# Mutations in a helical minibinder against a Rhodobacterales copper transport protein

The site on this copper transport protein from Rhodobacterales posed the problem of binding a largely polar, acidic surface. Its strands and loops carried many carboxylates, interspersed with threonines, leucines and an arginine, and charged groups are costly to strip of water unless they gain a partner. All structures and effects described here came from computational prediction and may not reflect real binding.

Target sequence: MKYLIATLATALSLSAAPAIAHGMLSGSEPTDGEVLTEAPEAVLLEFSEDLEPALSKVTVTDSTGAPVETAAPVTDEGANTLRLDLPEIAPGTYKVDWSVTSVDTHSTSGSYSFTLN

Starting sequence of the 65-residue binder: QPPPISLPELRRRLQELLDQAPGISIAGEMAILQEERELRQRSTSPAQEAALQQFRKELKKKRAQ

Here is the predicted structure of the unmutated complex.
């Protein structure tokens, strides 16, 4: 077991290449599951890599399944963030769907929700 | 559980955040909102809630500057 532990430590180093998080969502405002008492003016997303903003999409859907109309998201100079301006929204639960392409050409997607009371 | 915050301390902390808002980056805006969430968790009175609501209105205005 000692040589296996040492071999596993070396092999674990070789076998445990971290999943390269190609454009993984690393933060959001509102956060997933957040309950707000005031309407947010935007959805803000932060990613683990710089993005191709023109190939990246963020959509917001209200609790009836209707899309919230928005312009295209914008980014900062670093290109690892997205801001999606929101119109005035009514109380309810909203789903945020994001689909992004990182500068290394990989695409990732996900979703989360928030609630406005 | 974070300790409660006094109204004067809450107002002071919120003003410090507002002072950062003009011209702020998206990442900076996220940091401001994350700190405001922490302060909201420490705020339990109607007066504190009113201060937090006014902060959101002021943040929107200053960010647009």
């Amino acid at each position: 077991m000692k040589y296996l532990i040492a071999t596993l430590a070396t092999a674990l180093s070789l076998s445990a290449a971290p999943a390269i998080a190609h454009g993984m969502l690393s933060g959001s405002e509102p956060t997933d599951g957040e309950v707000l008492t005031e309407a947010p003016e935007a959805v803000l997303l932060e990613f683990s890599e710089d993005l191709e903003p023109a190939l990246s999409k963020v959509t917001v859907t209200d609790s009836t399944g209707a899309p919230v109309e928005t312009a295209a998201p914008v980014t900062d100079e670093g290109a690892n963030t997205l801001r999606l301006d929101l119109p005035e929204i009514a109380p309810g639960t909203y789903k945020v769907d994001w689909s992004v392409t990182s500068v290394d050409t990989h695409s990732t997607s996900g979703s989360y929700s928030f609630t406005l009371n | 559980q974070p300790p409660p915050i006094s109204l004067p301390e809450l107002r002071r902390r919120l003003q410090e955040l507002l002072d950062q808002a003009p011209g702020i980056s998206i990442a900076g805006e996220m940091a401001i909102l994350q700190e405001e969430r922490e302060l909201r968790q420490r705020s339990t009175s109607p007066a504190q809630e009113a201060a937090l609501q006014q902060f959101r209105k002021e943040l929107k205005k200053k960010r647009a500057q």

In the starting model, the binder's second helix lay against the target's strands. Binder I26 rested on target L44, T75, D76 and T81 to R83, and binder I26 and A27 made backbone hydrogen bonds to target D76. Binder M30 covered target G27 to E29 and L44 to E46. Salt bridges joined binder E29 to target R83, and binder R37 to target E29 and E34. The third helix ran past target E38 and E41.

Each variant was made from the best design so far, initially the starting design, and compared with it. Mutations were carried forward only where stated.

## S25→A/M30→H

S25→A/M30→H was predicted to give a far poorer binder than the starting design. Binder S25 had only grazed target D76, whereas M30 had spanned two strands, and the variant could not be placed reliably. Putting a polar imidazole where methionine had packed was the likelier cause, although the two mutations were not separated.

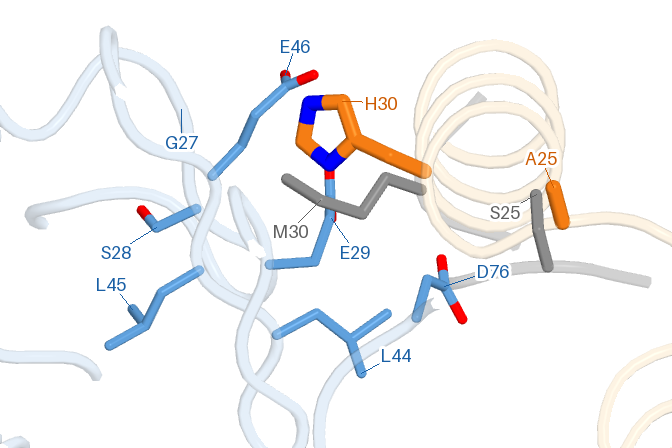
M30→H and S25→A are overlaid on the earlier pose near target G27 to E29, L44 to E46 and D76, with old side chains gray, new ones orange and target residues blue. Dashes in these pictures mark polar contacts in a single prediction; the text counts only contacts that most of the models share.

## M30→Y/R37→N

The M30→Y/R37→N variant was expected to bind far worse, and no dependable complex emerged. Asparagine lacked the reach and charge that had linked binder R37 to target E29 and E34. Tyrosine may also have pushed a hydroxyl into the patch covered by binder M30, so either mutation could have been responsible.

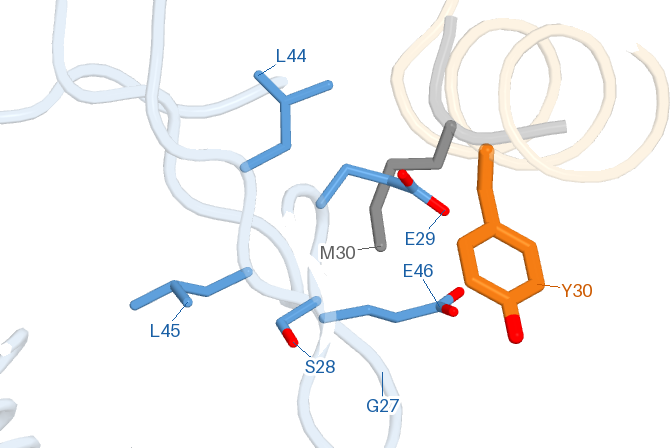
M30→Y is overlaid on the earlier pose beside target G27 to E29 and L44 to E46.

## R37→P/E49→M

Predicted affinity for the R37→P/E49→M variant fell steeply. Replacing binder E49 removed a negative charge near target E38, which in principle relieves repulsion. Proline, however, eliminated the salt bridges of binder R37 and probably distorted the second helix, since it cannot donate a backbone hydrogen bond. The binder's position became uncertain.

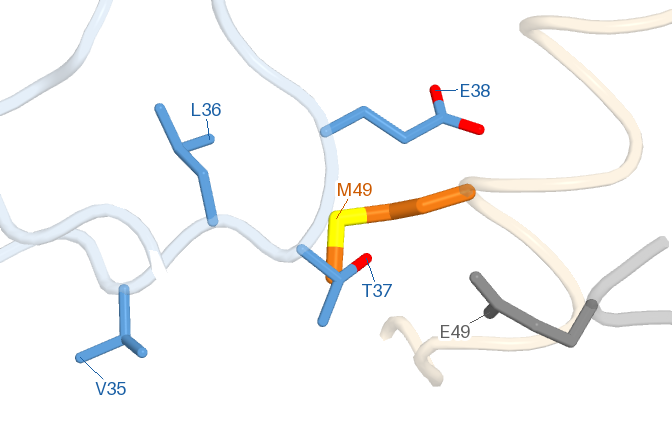
E49→M is overlaid on the earlier pose near target V35 to E38.

## S25→K/E29→Y

With S25→K/E29→Y, the model indicated a much poorer binder, with no well-defined binding mode. Binder E29 had lain against target L44 while pairing with R83, and tyrosine could not supply that charge. Lysine at position 25, near target D76, evidently did not compensate and may have done harm itself.

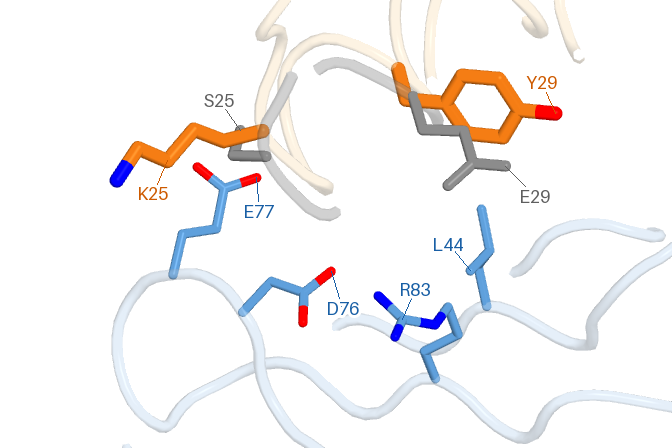
E29→Y and S25→K are shown with target L44, D76, E77 and R83.

## L33→M/Q53→N

The L33→M/Q53→N variant was predicted to bind worse. Methionine kept leucine's contact with target E29, but the shorter asparagine scarcely reached target E38, against which glutamine had packed. Binder R56 also lost its contact with that glutamate, and binder E49 was no longer near it, suggesting that the third helix had drawn away.

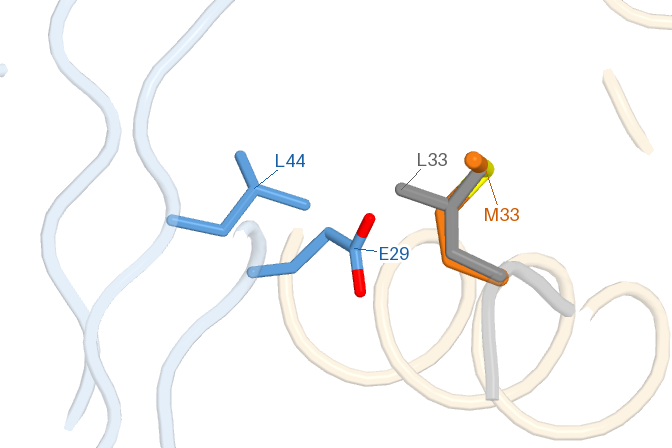
L33→M is shown with target E29 and L44.

## R37→P/K60→E

Computed affinity for the R37→P/K60→E variant dropped sharply, and no reliable placement was found. Proline again removed the salt bridges to target E29 and E34, while glutamate put a like charge where binder K60 had rested on target E41. Helix distortion and repulsion were both plausible contributors.

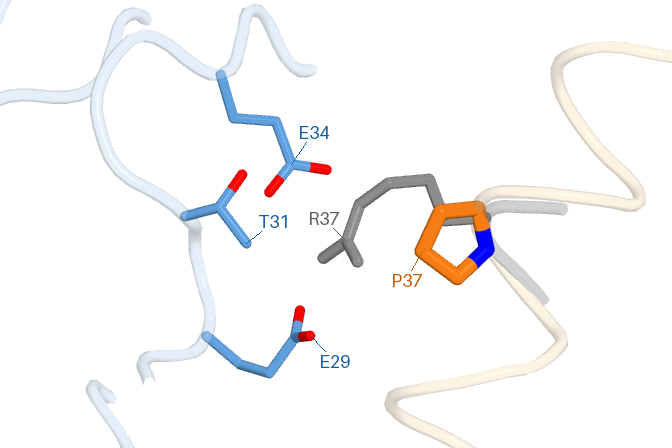
R37→P is overlaid on the earlier pose beside target E29, T31 and E34.

## Q34→A/K60→Y

Q34→A/K60→Y gave a binder predicted to be on par with the best design so far. Binder position 34 only brushed target E29 with either side chain, and tyrosine lay against target E41 as lysine had. Both mutations appeared tolerated, even though the backbone hydrogen bond from binder A27 to target D76 was lost.

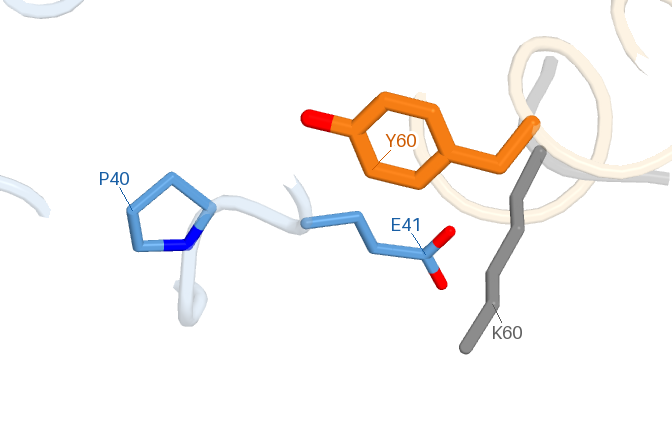
K60→Y is shown with target P40 and E41.

## M30→Q/L33→V

The M30→Q/L33→V variant was expected to bind much more weakly and could not be positioned with confidence. Glutamine resembles methionine in length but brought a polar amide to the patch around target L44. Valine, shorter than leucine and less suited to a helix, may also have weakened the contact with target E29.

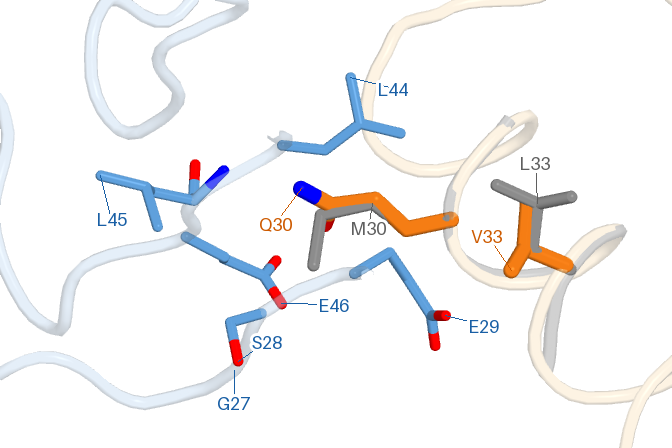
M30→Q and L33→V are overlaid on the earlier pose near target G27 to E29 and L44 to E46.

## R40→H/R56→Y

Predicted affinity for the R40→H/R56→Y variant went down. Histidine lost the glancing contacts of binder R40 with target T37 and E38, while tyrosine at position 56 still lay against target E38. These small changes explained little, but removing two positive charges may have reduced attraction to the acidic surface.

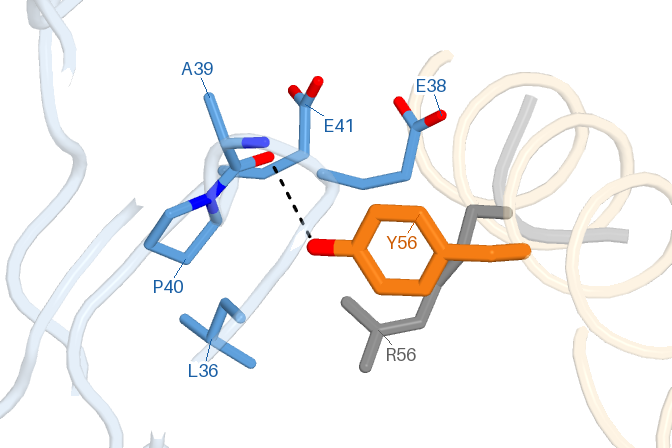
R56→Y is shown with target L36 and E38 to E41.

## A27→K/M30→F

A27→K/M30→F yielded a better predicted binder, and both mutations were carried forward. Binder K27 kept alanine's backbone hydrogen bond to target D76. Binder F30 covered most of methionine's footprint, giving up target L45 and reaching T81. A flat, nonpolar ring plausibly suited the space beside target G27, which has no side chain, although its contribution was not isolated from that of lysine.

Neighboring contacts shifted too. Binder E29, L33 and R37 gained packing against target R83, L44 and T31, respectively, while binder I26 left target L44 and binder R37 lost its salt bridge to target E34.

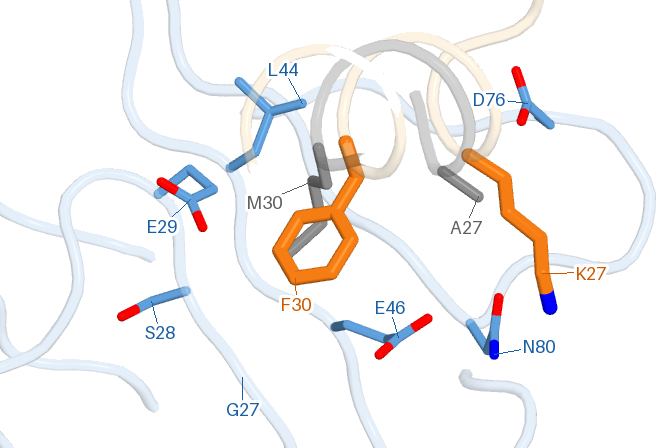
M30→F and A27→K are shown with target G27 to E29, L44, E46, D76 and N80.

## A31→G/Q54→E

The A31→G/Q54→E variant was predicted to bind about as well as the best design so far. Neither position engaged the target consistently before or after mutation, which probably explained the tolerance. Binder Q53 lost its contact with target E38 at no evident cost.

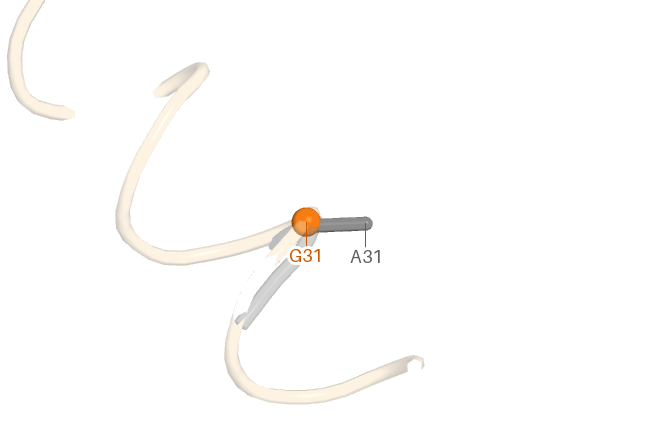
A31→G is shown with no target residue near enough to be drawn.

## Q34→R/L59→F

Predicted affinity for the Q34→R/L59→F variant went up, and it became the best design so far. Arginine lay against target E29, as glutamine by then had, and position 59 made no lasting contact with either side chain. Binder R63 regained the salt bridge to target E41 seen in the starting model. Added positive charge or a subtle repositioning of the third helix could have helped, but the contacts did not settle which.

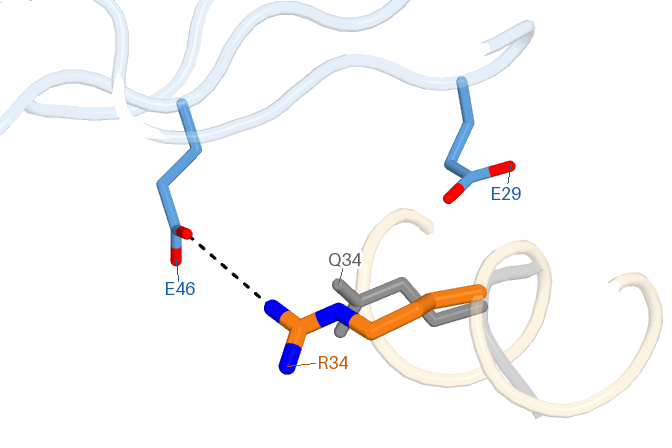
Q34→R is shown with target E29 and E46.

## D19→A/F30→I

D19→A/F30→I was modelled as a far poorer binder than the best design so far. Binder position 19 lay outside the interface throughout. Isoleucine retained target E29, L44 and E46 but lost the ring's contacts with G27, S28 and T81. Binder E29, L33 and R34 also lost packing, although R37 recovered its salt bridge to target E34. The smaller, branched side chain probably covered too little of the strands.

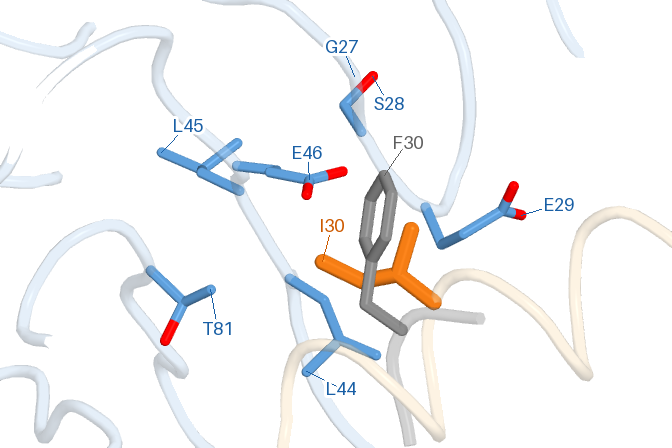
F30→I is shown with target G27 to E29, L44 to E46 and T81.

## E29→D/R63→E

The E29→D/R63→E variant was expected to bind far worse, and its placement was unreliable. Aspartate kept the charge of binder E29 but may have been too short to reach target R83 and L44. Reversing the charge at binder position 63 removed a possible repulsion from target R83, but also the salt bridge partner of target E41.

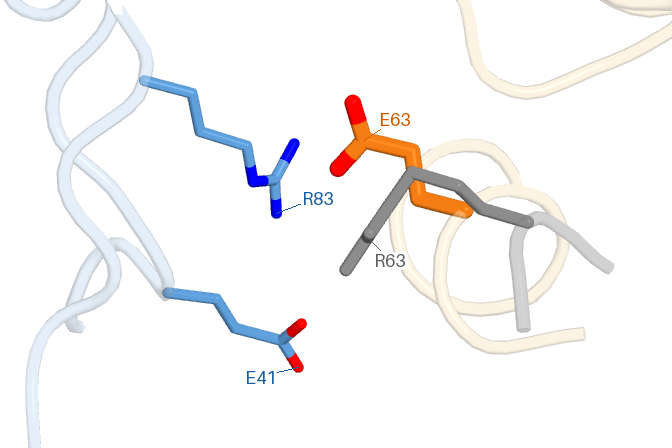
R63→E is shown with target E41 and R83.

## E29→F/R56→Y

Modelled affinity for the E29→F/R56→Y variant fell greatly, and no convincing complex formed. Aromatic rings replaced the residues behind two salt bridges, binder E29 with target R83 and, by this stage, binder R56 with target E38. Extra nonpolar surface near target L44 apparently could not make up for the lost charge pairing.

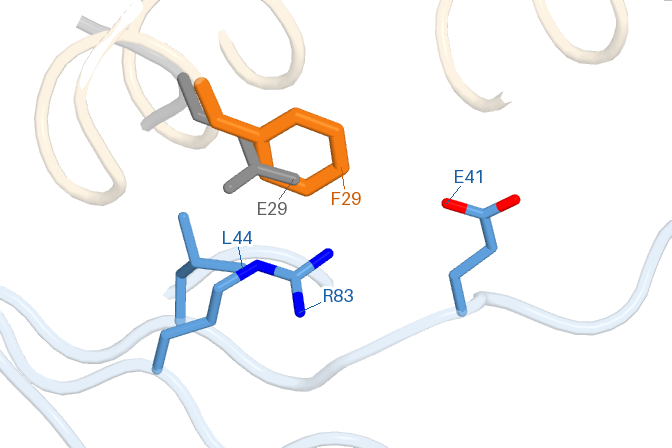
E29→F is overlaid on the earlier pose near target E41, L44 and R83.

## F30→L/R34→Q

F30→L/R34→Q produced a much weaker predicted binder. Leucine lost target G27 and T81, and the restored glutamine merely skimmed target S28, whereas arginine had rested on target E29. Binder E29, L33 and R37 lost packing as well. New salt bridges from binder K27 and R37 to target E46 and E34, respectively, did not rescue the design, suggesting that close fit mattered more than additional ion pairs.

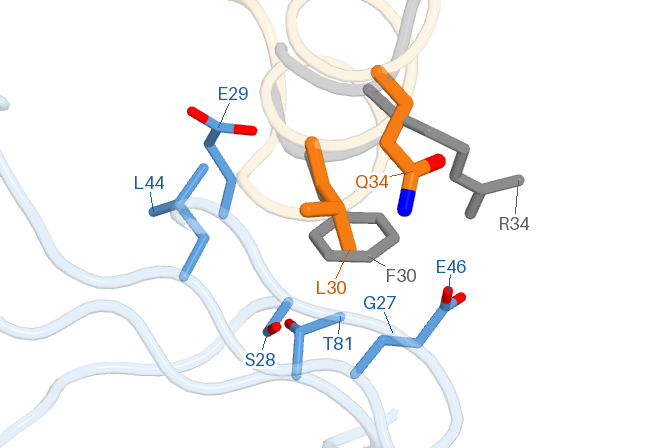
F30→L and R34→Q are shown with target G27 to E29, L44, E46 and T81.

## Q53→H/R56→Q

The Q53→H/R56→Q variant bound about equally well in the prediction. Histidine kept the packing against target E38 and added a hydrogen bond to it, while glutamine at position 56 gave up arginine's salt bridge and nearly all contact with that residue. The gain and loss may have offset each other.

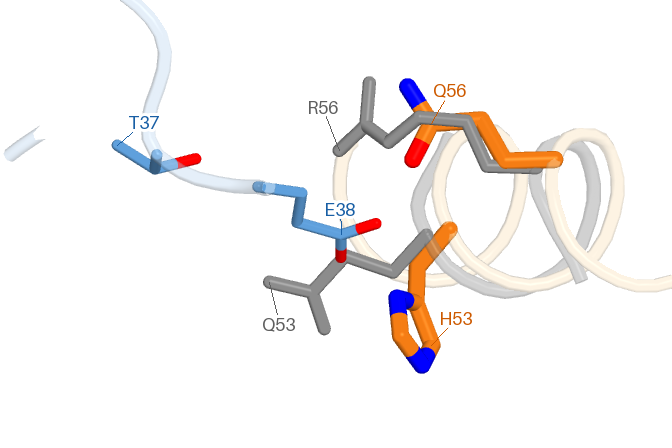
Q53→H and R56→Q are shown with target T37 and E38.

## R40→A/Q53→D

Predicted affinity for the R40→A/Q53→D variant decreased. Alanine removed the salt bridge that binder R40 now made with target E34, and aspartate replaced glutamine's packing with a negative charge close to target E38. Both plausibly worsened the electrostatic match, despite a new salt bridge between binder K27 and target E46.

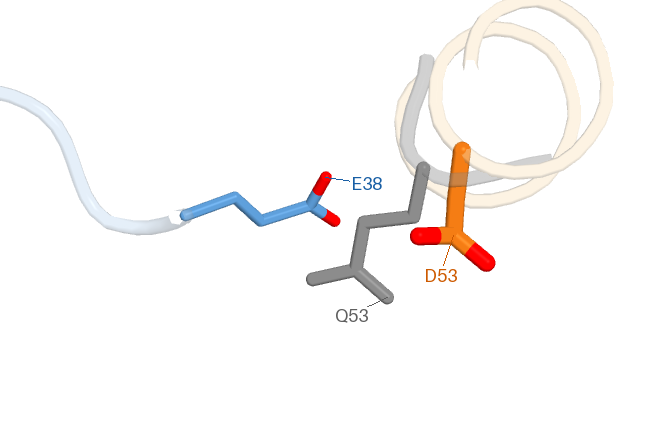
Q53→D is shown with target E38.

## L33→I/R37→Y

L33→I/R37→Y was predicted to give a far poorer binder, with no trustworthy orientation on the target. Binder L33 had contacted target E29 and L44, and isoleucine's different branching may have disturbed that fit. Binder R37 had lain across target E29, T31 and E34, forming a salt bridge with the first that neutral tyrosine could not replace.

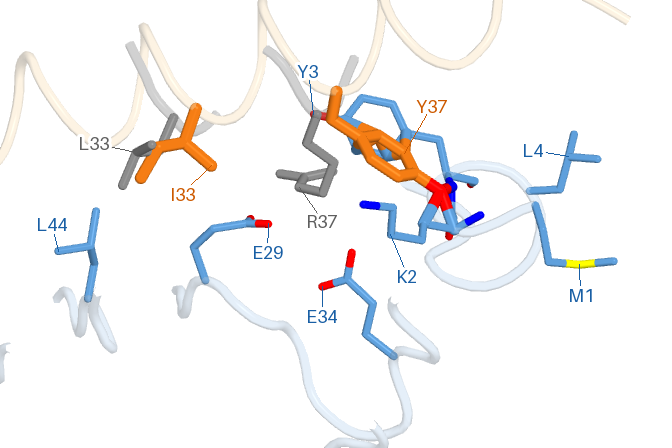
R37→Y and L33→I are shown with target M1 to L4, E29, E34 and L44.

## The final design and what the target favored

The best design overall carried A27→K/M30→F/Q34→R/L59→F. It was predicted to bind far better than the starting design, and its interface was modelled with confidence.

Final sequence: QPPPISLPELRRRLQELLDQAPGISIKGEFAILREERELRQRSTSPAQEAALQQFRKEFKKKRAQ

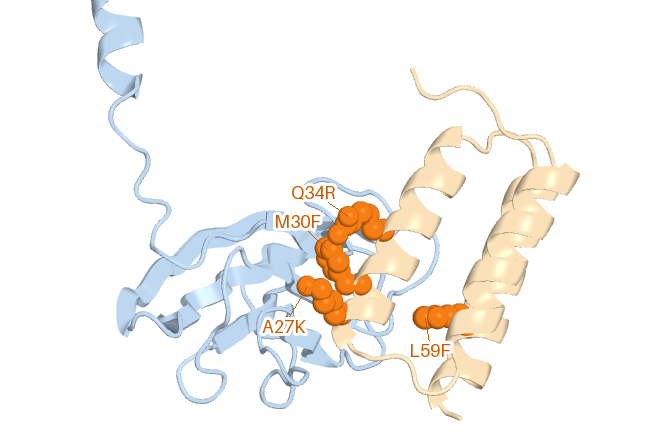
The final complex is shown with the target pale blue, the binder pale orange and the side chains changed from the start as orange spheres.

The predictions favored a nonpolar center on the binder's second helix, ringed by complementary charges. Because mutations came in pairs, preferences at single positions remained inferences. Binder I26, never varied, packed around target V74 to D76, T81 and R83, and positions 26 and 27 made backbone hydrogen bonds to target D76. The best designs had phenylalanine at position 30, spread over target G27 to E29, L44, E46 and T81, with leucine beside it at position 33.

Around this center, the models favored glutamate at binder position 29 for target R83, and arginines at 34, 37 and 40 toward target E29 and E34. On the third helix, binder Q53 and R56 met target E38, while K60 and R63 met target E41. This edge was more forgiving, accepting tyrosine at 60, or histidine at 53 together with glutamine at 56.

The predictions argued against polar or branched aliphatic side chains at binder position 30, β-branched ones at 33, proline within the second helix, replacing binder E29, R37 or R40, and placing carboxylates opposite target E38 or E41.